The binder, an antibody Fv, covered a mostly helical surface of a bacterial single-stranded DNA-binding protein. That surface comprised a helix near the N terminus, mixing charged and greasy side chains, and a later, leucine-rich helix with the loop that follows it. All structures and binding outcomes here were computed, and none has been checked by experiment.

Target sequence: MIDVNKLLEEAIRETENLKEGEVFLVRDLFKGYMWNRIAVNERLLLGILFLNYVHTNKGCLQAIEKTSSHQQKYKKTQRY

Starting binder: VH: EVQLVQSGAEVKKPGASVKVSCKASGYTYRYALIYWVRQAPGQGLEWIGEIKLPNGSTNFNEKFKSRATLTVDTSTSTAYLELSSLRSEDTAVYYCARVFPETYWGQGTLVTVSS VL: DIQMTQSPSSLSASVGDRVTITCKASQNVGRVLAWFQQKPGKAPKGLIYSAFVLQSGVPSRFSGSGSGTDFTLTISSLQPEDFATYYCQQLLSLPATFGQGTKVEIK

Backbone model:
């Protein structure tokens, strides 16, 4: 069982490297091989938790429209 | 294991200030959202405000905005709530809570304001 | 401010009962909702976050459901240690308001 909360912390840490205006998916915050190791059910939970983080922190990330395949997109709004 | 340990009970006179500390141990404060909440005797929970790590930005319930200050000392992993111009209706147990992503609560700090 | 209204305010139940508590938000809060348990003289304890995700160490008899404005906490088979007051909290809008609480008492 993978600790999804640890993955969430890694994702949040990676957002510090984004430039203002960049649009991304949660998977873009991981190296491809690391993403592939995460089980599908854990990726889904991670997505829900990341969206919750963006909404509760109200920081420099904004949830925007989903992709045509219903993946949640995000935008870096300002740097910290 | 995440633990939040708060400072001890305080007795204050009206008009004074109180500063409550909340020290985190176990997992890190680095990417945390810290809430401060109070509970008057026999009452429900009332949200006072929040401080976000790592940048230290704050938001407050308007009821407390003029009297409350939230700070964090990252070197000691300690968050602080300072509430000034105390009144008897400020008598309550004051809690800190780390909210990201699971919520862990401090044990509470009783602040009694009496003349 | 978003008002959170819990129902019922109190209930009496026996060990083994299925208990359902509801929480209604005055505005859409999505899934940005948490549930807490509080025993007398103790700090609240986290149970559920994101409306349905069980916090670590919380027994599987607890479950949460709902989104938007209507939320439910369910205890599938009440245990002696579950007699407590339960609170919901929305975390979407400032101030991050709590419901008034639901006291679960032994019948």
């Amino acid at each position: 069982m993978i600790d999804v909360n640890k993955l969430l912390e890694e994702a949040i840490r990676e957002t510090e490297n984004l430039k203002e205006g960049e649009v991304f998916l949660v998977r873009d915050l991981f190296k491809g091989y690391m993403w592939n190791r995460i089980a599908v059910n854990e990726r889904l939970l991670l997505g829900i938790l990341f969206l919750n983080y963006v909404h509760t922190n109200k920081g420099c990330l904004q949830a925007i429209e989903k992709t045509s395949s219903h993946q949640q997109k995000y935008k870096k709004t300002q740097r910290y | 294991e995440v633990q939040l340990v708060q400072s001890g009970a305080e007795v204050k006179k009206p008009g004074a200030s109180v500063k409550v500390s909340c020290k985190a141990s176990g997992y890190t404060y680095r990417y945390a959202l810290i809430y401060w909440v109070r509970q008057a005797p026999g009452q429900g929970l009332e949200w006072i405000g929040e401080i976000k790590l790592p940048n230290g930005s704050t938001n407050f319930n308007e009821k407390f905005k003029s009297r409350a200050t939230l700070t964090v000392d990252t070197s000691t992993s300690t968050a602080y709530l300072e509430l000034s111009s105390l009144r008897s209706e400020d008598t309550a147990v004051y809690y800190c809570a780390r909210v990201f992503p699971e919520t862990y609560w401090g044990q509470g700090t009783l602040v009694t304001v009496s003349s | 401010d978003i008002q959170m209204t819990q129902s019922p305010s109190s209930l009496s139940a026996s060990v083994g009962d299925r208990v359902t508590i509801t929480c209604k938000a005055s505005q859409n809060v999505g899934r940005v909702l948490a549930w807490f348990q509080q025993k007398p003289g103790k700090a609240p304890k986290g149970l559920i976050y994101s409306a349905f995700v069980l916090q670590s160490g919380v027994p599987s008899r607890f479950s949460g459901s709902g989104s938007g404005t209507d939320f439910t906490l369910t205890i599938s088979s009440l245990q002696p240690e579950d007699f407590a007051t339960y609170y919901c909290q929305q975390l979407l809008s400032l101030p991050a308001t709590f419901g008034q609480g639901t006291k679960v008492e032994i019948k």

Numbering is sequential along each chain, not by an antibody scheme. Binder residues carry VH or VL, and all others are the target's. Each trial was built on and compared with the reference, the best design up to that point.

## Trial 1

In silico, the affinity of VH L33K+P54H improved over the starting design. In CDR-H1, VH Leu33 had only grazed Thr56, whereas lysine hydrogen-bonded to its backbone. A long donor plausibly suits the exposed carbonyls at a helix end. In CDR-H2, VH Pro54 had brushed Glu16, and histidine made no lasting contact. Elsewhere, VH Tyr29 settled against Asn5, while hydrogen bonds to Asn57 and Lys58 were lost. Neither swap was tested alone, and both were carried forward.

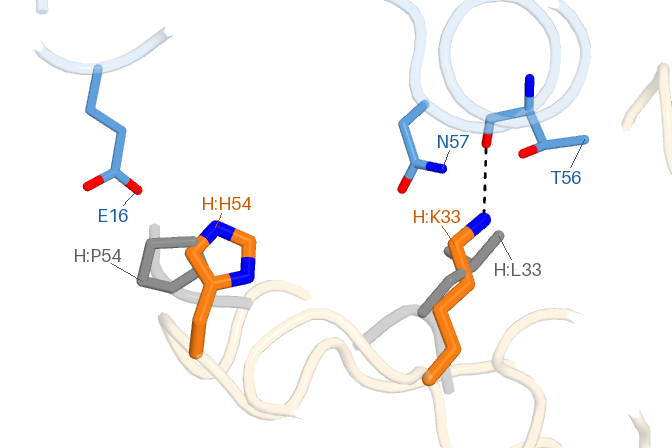
VH L33K+P54H near Glu16, Thr56 and Asn57, with old side chains gray, new ones orange and target residues blue. Here and below, any dashes link polar atoms that lie close in one sampled model; the text goes by what most predictions agree on, which may be fewer bonds.

## Trial 2

With VH Y27W + VL F52D, the binder was predicted to hold the target far less firmly. VH Tyr27 had hydrogen-bonded to Glu9, and VL Phe52 in CDR-L2 had rested on Ile48. Tryptophan lacks the hydroxyl, and aspartate brings charge to a greasy patch. Either could have hurt, but the variant could not be placed reliably enough to read its contacts.

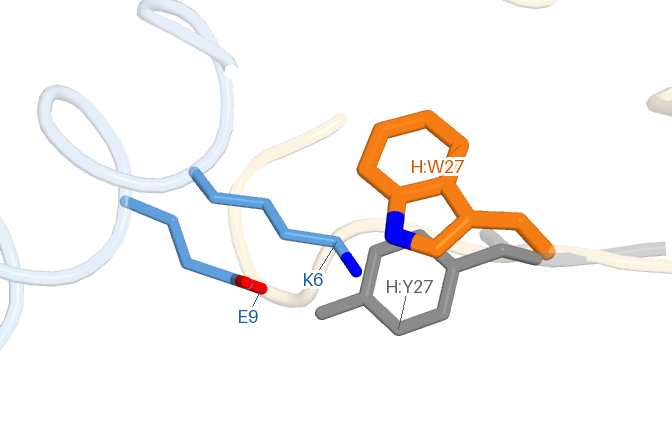
VH Y27W beside Lys6 and Glu9, with the variant overlaid on the reference pose.

## Trial 3

The binder bearing VH K33Q+H54N performed like the reference in the prediction. VH Gln33 kept the hydrogen bond to the Thr56 backbone, suggesting that a donor mattered more there than a charge. VH Asn54, like histidine, found no steady partner. VH Lys52 regained its bond to the Asn57 backbone without evident benefit, and the reference stayed.

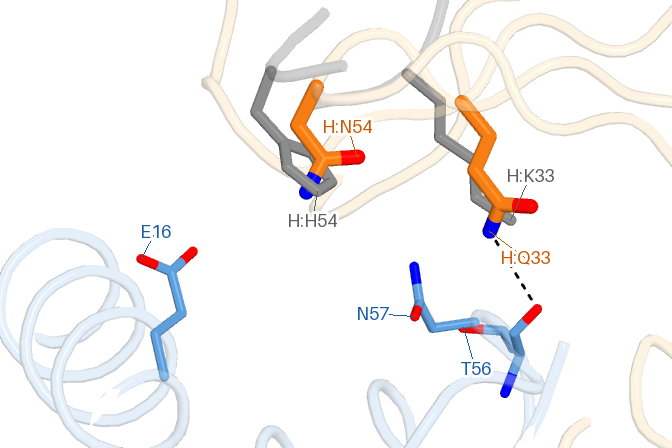
VH K33Q+H54N with Glu16, Thr56 and Asn57.

## Trial 4

All told, VH Y31H + VL Y49F was expected to bind much more weakly. VH Tyr31 had lain along Glu9, Ile12, Arg13 and Glu16, hydrogen-bonding to the last, and the smaller histidine probably could not span that stretch. The framework residue VL Tyr49 had leaned on Leu49 and now lacked its hydroxyl. No trustworthy pose emerged to separate the two effects.

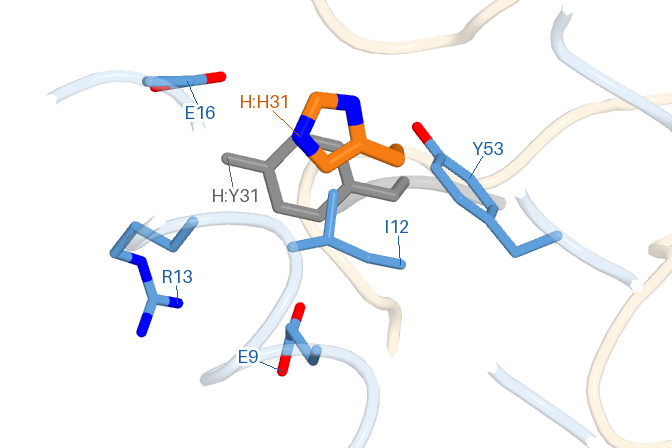
VH Y31H superimposed on the reference pose, with Glu9, Ile12, Arg13, Glu16 and Tyr53.

## Trial 5

The computed affinity of VH F100Y+E102D declined relative to the reference. In CDR-H3, VH Phe100 had nestled against Leu8, Glu9 and Ile12. Tyrosine hydrogen-bonded to the backbone of Asn5 and Glu9 and packed against Asn5, Leu8 and Glu9, but left Ile12. The new bonds may not have repaid the cost of putting a hydroxyl in a partly greasy site. VH residue 102 only skimmed Asn5 as either acid.

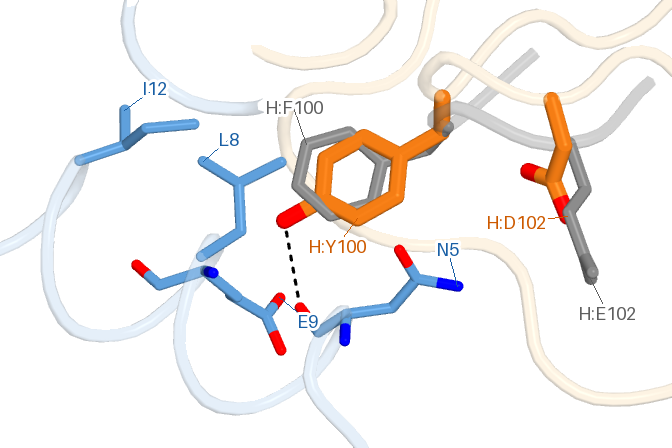
VH F100Y+E102D with Asn5, Leu8, Glu9 and Ile12.

## Trial 6

With VL G30K+L92Y, the modelled binder held the target more firmly. In CDR-L1, VL Gly30 had made no steady contact, while lysine lay against His55. In CDR-L3, VL Leu92 had packed only against His55. Tyrosine kept that contact, added Lys58 and restored a backbone hydrogen bond to it. VL Val32 also met His55, so fuller coverage of this helix end was a likely reason. The pair entered the reference.

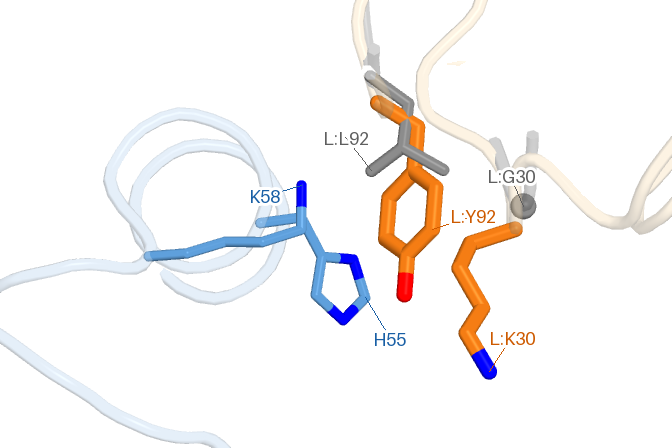
VL G30K+L92Y around His55 and Lys58.

## Trial 7

The binder bearing VH Y27W+F100I was predicted to underperform the reference by a wide margin. Neither new side chain engaged the target steadily. The VH Tyr27 bond to Glu9 disappeared, as did the VH Phe100 packing on Leu8, Glu9 and Ile12 and a bond from the VH Arg30 backbone to Glu9. Together, the swaps appeared to loosen the grip on the N-terminal helix.

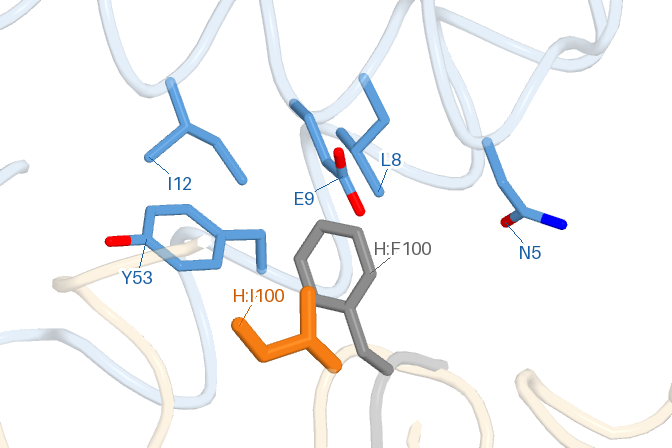
VH F100I with Asn5, Leu8, Glu9, Ile12 and Tyr53.

## Trial 8

On balance, VH Y29L+K52N was computed to bind more weakly. VH Tyr29 had hydrogen-bonded to Asp3 and covered Asn5, Lys6 and Glu9, whereas leucine reached only Glu9. VH Asn52 gave up lysine's faint touch on Asn57. VH Arg30 formed a salt bridge with Glu16 but lost its backbone bond to Glu9, hinting that CDR-H1 sat differently.

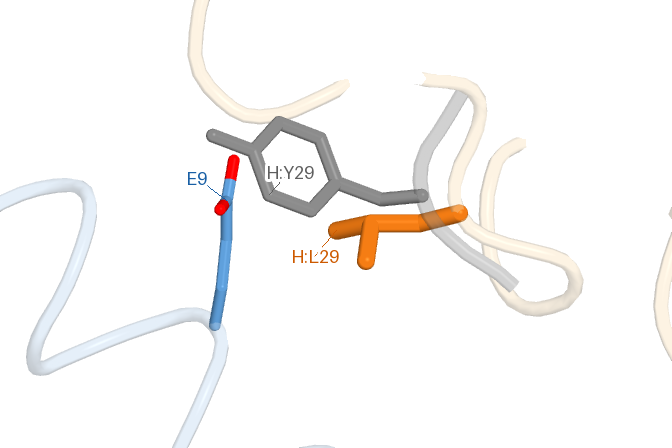
VH Y29L beside Glu9, with the old binder fitted onto the new pose.

## Trial 9

In silico, affinity fell below the reference with VH Y31V + VL F52G. Valine kept only Ile12 from the broad footprint of VH Tyr31 and could not hydrogen-bond to Glu16. Glycine abandoned Ile48, which VL Phe52 had covered. Each helix thus lost an aromatic partner, and a new salt bridge from VH Arg30 to Glu16 apparently did not compensate.

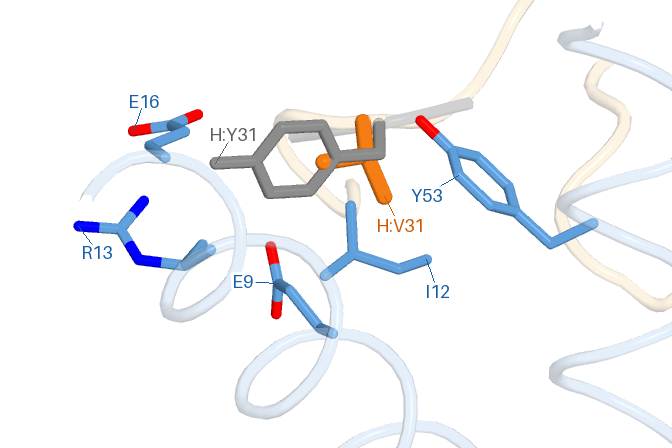
VH Y31V with Glu9, Ile12, Arg13, Glu16 and Tyr53.

## Trial 10

With VH Y29G + VL Y92F, the binder was expected to hold the target about as firmly as the reference, which was retained. VL Phe92 preserved the contacts with His55 and Lys58, so the hydroxyl seemed dispensable. VH Gly29 shed tyrosine's contacts apart from a graze on Glu9. New contacts from VH Pro101 to Asn5 and the VL Arg31 backbone to Asn52 may have offset this, but lost tyrosine contacts alone were now a doubtful explanation for trial 8.

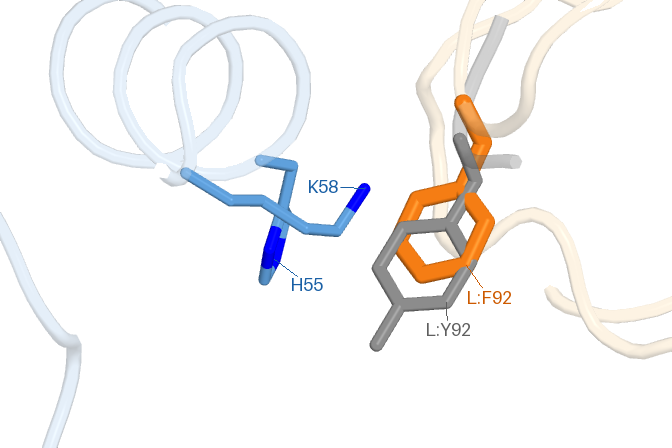
VL Y92F with His55 and Lys58.

## Trial 11

The binder bearing VH T28I + VL V32A matched the reference in predicted binding and did not replace it. VH residue 28 had no regular partner before or after. VL Ala32 lost valine's packing on His55 and merely brushed Asn52 and Thr56. His55 may have been covered well enough by VL Lys30 and VL Tyr92.

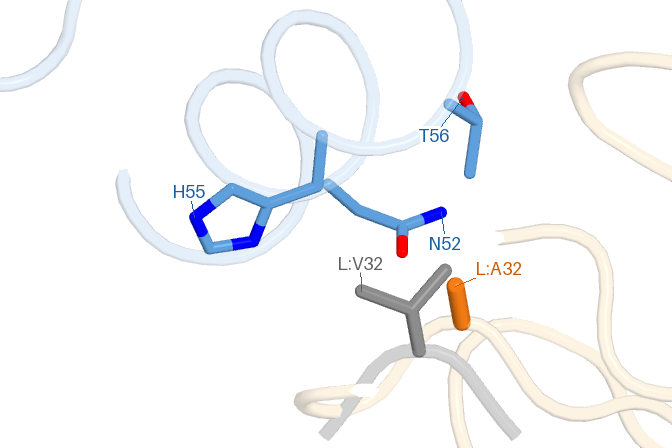
VL V32A with Asn52, His55 and Thr56.

## Trial 12

Overall, VL S50G+L91N was predicted to bind no differently, and neither swap was kept. Glycine removed the hydrogen bond from VL Ser50 to Asn52, while VL residue 91 only skimmed Thr56 in either form. VH Arg30 gained a salt bridge to Glu16, and VH Pro101 met Asn5 and Leu8. The serine's bond was perhaps worth little, or was balanced by these gains.

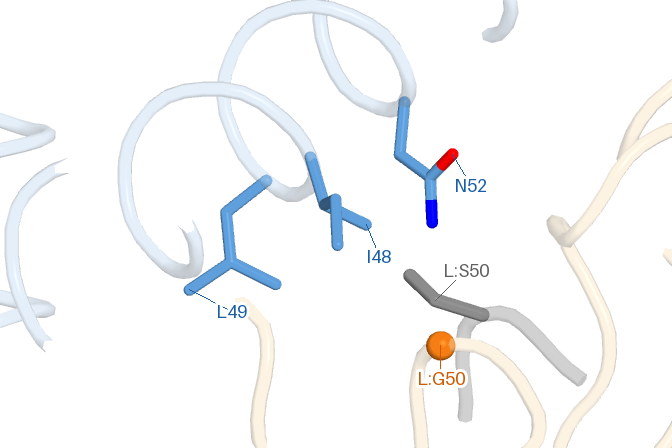
VL S50G with Ile48, Leu49 and Asn52.

## Trial 13

The modelled affinity of VH Y29I + VL Y92L dropped relative to the reference. VH Ile29 kept only Glu9, and the VH Arg30 backbone bond to Glu9 again vanished. VL Leu92 still touched His55 but lost both the packing and the hydrogen bond at Lys58. Since glycine had been tolerated at VH position 29, the cause could have been an ill-fitting branched side chain there, the missing ring at VL position 92, or both.

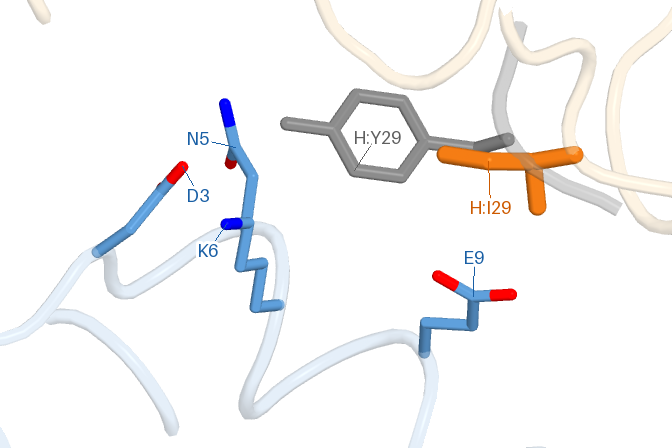
VH Y29I with Asp3, Asn5, Lys6 and Glu9.

## Trial 14

With VH Y31N + VL S93G, the predicted hold on the target was far weaker. The pose shifted: VH Asn31 bonded to Glu16 through its backbone, hydrogen-bonded to Tyr53 and touched Tyr80. VH Tyr27 lost Glu9, and VH Tyr29 left Asp3 and Asn5 for Arg13. VL Gly93 lost only serine's marginal contact with Lys58, so removing the VH Tyr31 ring was the likelier cause.

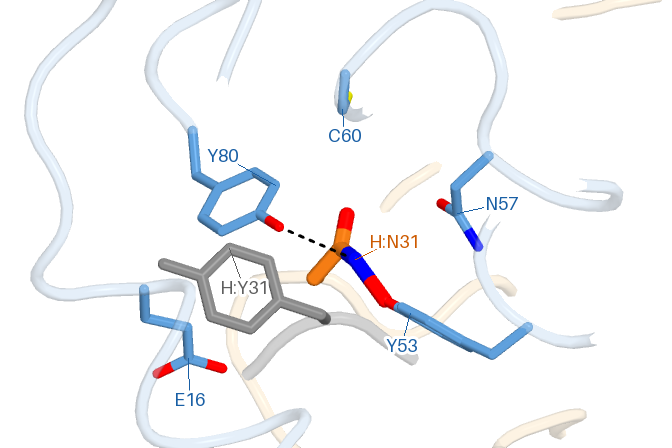
VH Y31N with Glu16, Tyr53, Asn57, Cys60 and Tyr80, the old binder aligned to the new pose.

## Trial 15

The binder bearing VH P101T + VL V53L outperformed the reference in the calculation. VH Thr101 kept proline's packing on Leu49 and added a hydrogen bond to Asn5, its methyl and hydroxyl suiting a spot between greasy and polar neighbors. VL Leu53 rested on Leu45 as valine had, possibly more snugly. Their separate shares were unknown, and both were adopted.

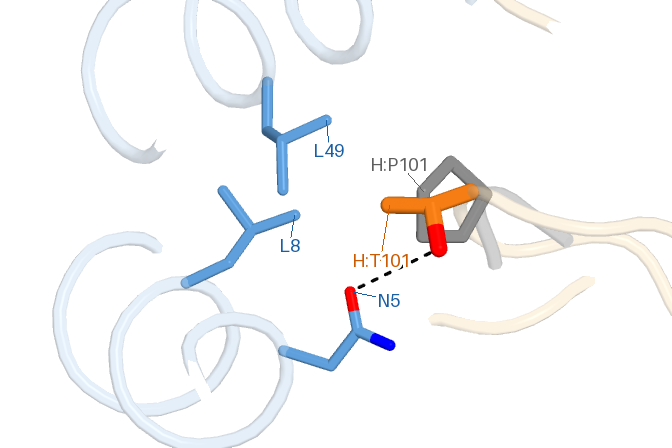
VH P101T with Asn5, Leu8 and Leu49.

## Trial 16

All told, VH I34V+V99Q left the expected binding about the same. Neither position, in CDR-H1 and CDR-H3 respectively, had a steady target contact before or after, which probably explains the indifference. The reference stood.

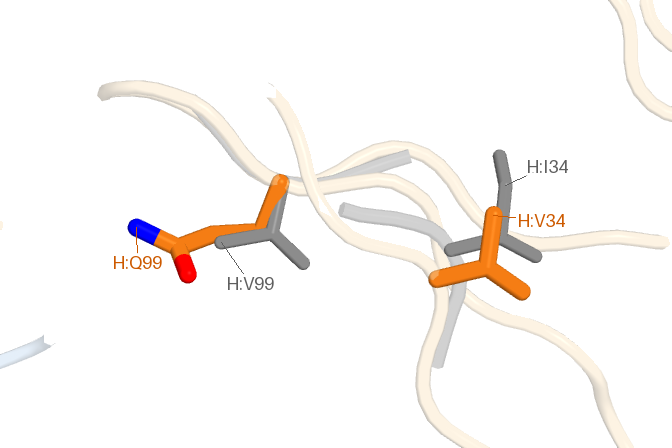
VH I34V+V99Q, with no target residue near enough to draw.

## The resulting design

The best design came from trial 15 and carried VH L33K+P54H+P101T and VL G30K+V53L+L92Y. It was predicted to bind far better than the start, with a confidently modelled interface.

Final binder: VH: EVQLVQSGAEVKKPGASVKVSCKASGYTYRYAKIYWVRQAPGQGLEWIGEIKLHNGSTNFNEKFKSRATLTVDTSTSTAYLELSSLRSEDTAVYYCARVFTETYWGQGTLVTVSS VL: DIQMTQSPSSLSASVGDRVTITCKASQNVKRVLAWFQQKPGKAPKGLIYSAFLLQSGVPSRFSGSGSGTDFTLTISSLQPEDFATYYCQQLYSLPATFGQGTKVEIK

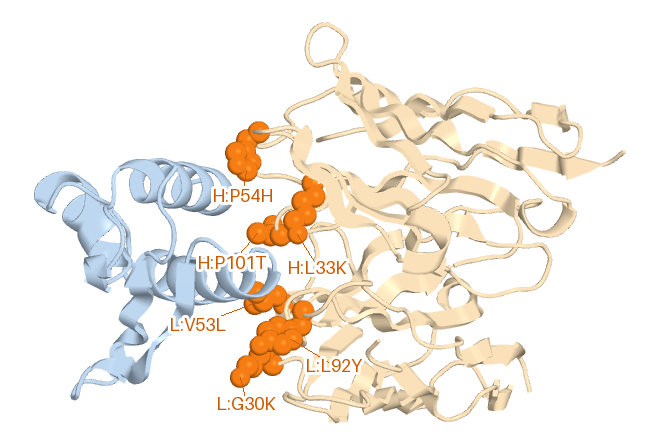
The final complex, with the target pale blue, the binder pale orange and side chains changed from the start as orange spheres.

## What the target wants

The predictions favored aromatic coverage of the N-terminal helix: VH Tyr31 along Glu9 to Glu16, VH Phe100 on Leu8 and Ile12, and VH Tyr27 bonding to Glu9. On the later helix, they favored hydrophobic partners, VL Leu53 for Leu45 and VL Phe52 for Ile48, with VH Thr101 linking Leu49 to Asn5. At that helix's end, they favored a long donor at VH position 33, lysine or glutamine, for the Thr56 backbone. VL Lys30 and a tyrosine or phenylalanine at VL position 92 suited His55, with the ring also covering Lys58.

The changes to avoid, judged only from paired swaps, were smaller side chains at VH position 31, tryptophan at VH 27, tyrosine or isoleucine at VH 100, leucine or isoleucine at VH 29, and aspartate or glycine at VL 52. The predictions favored keeping the rings seated on the target over trading their packing for extra polar contacts.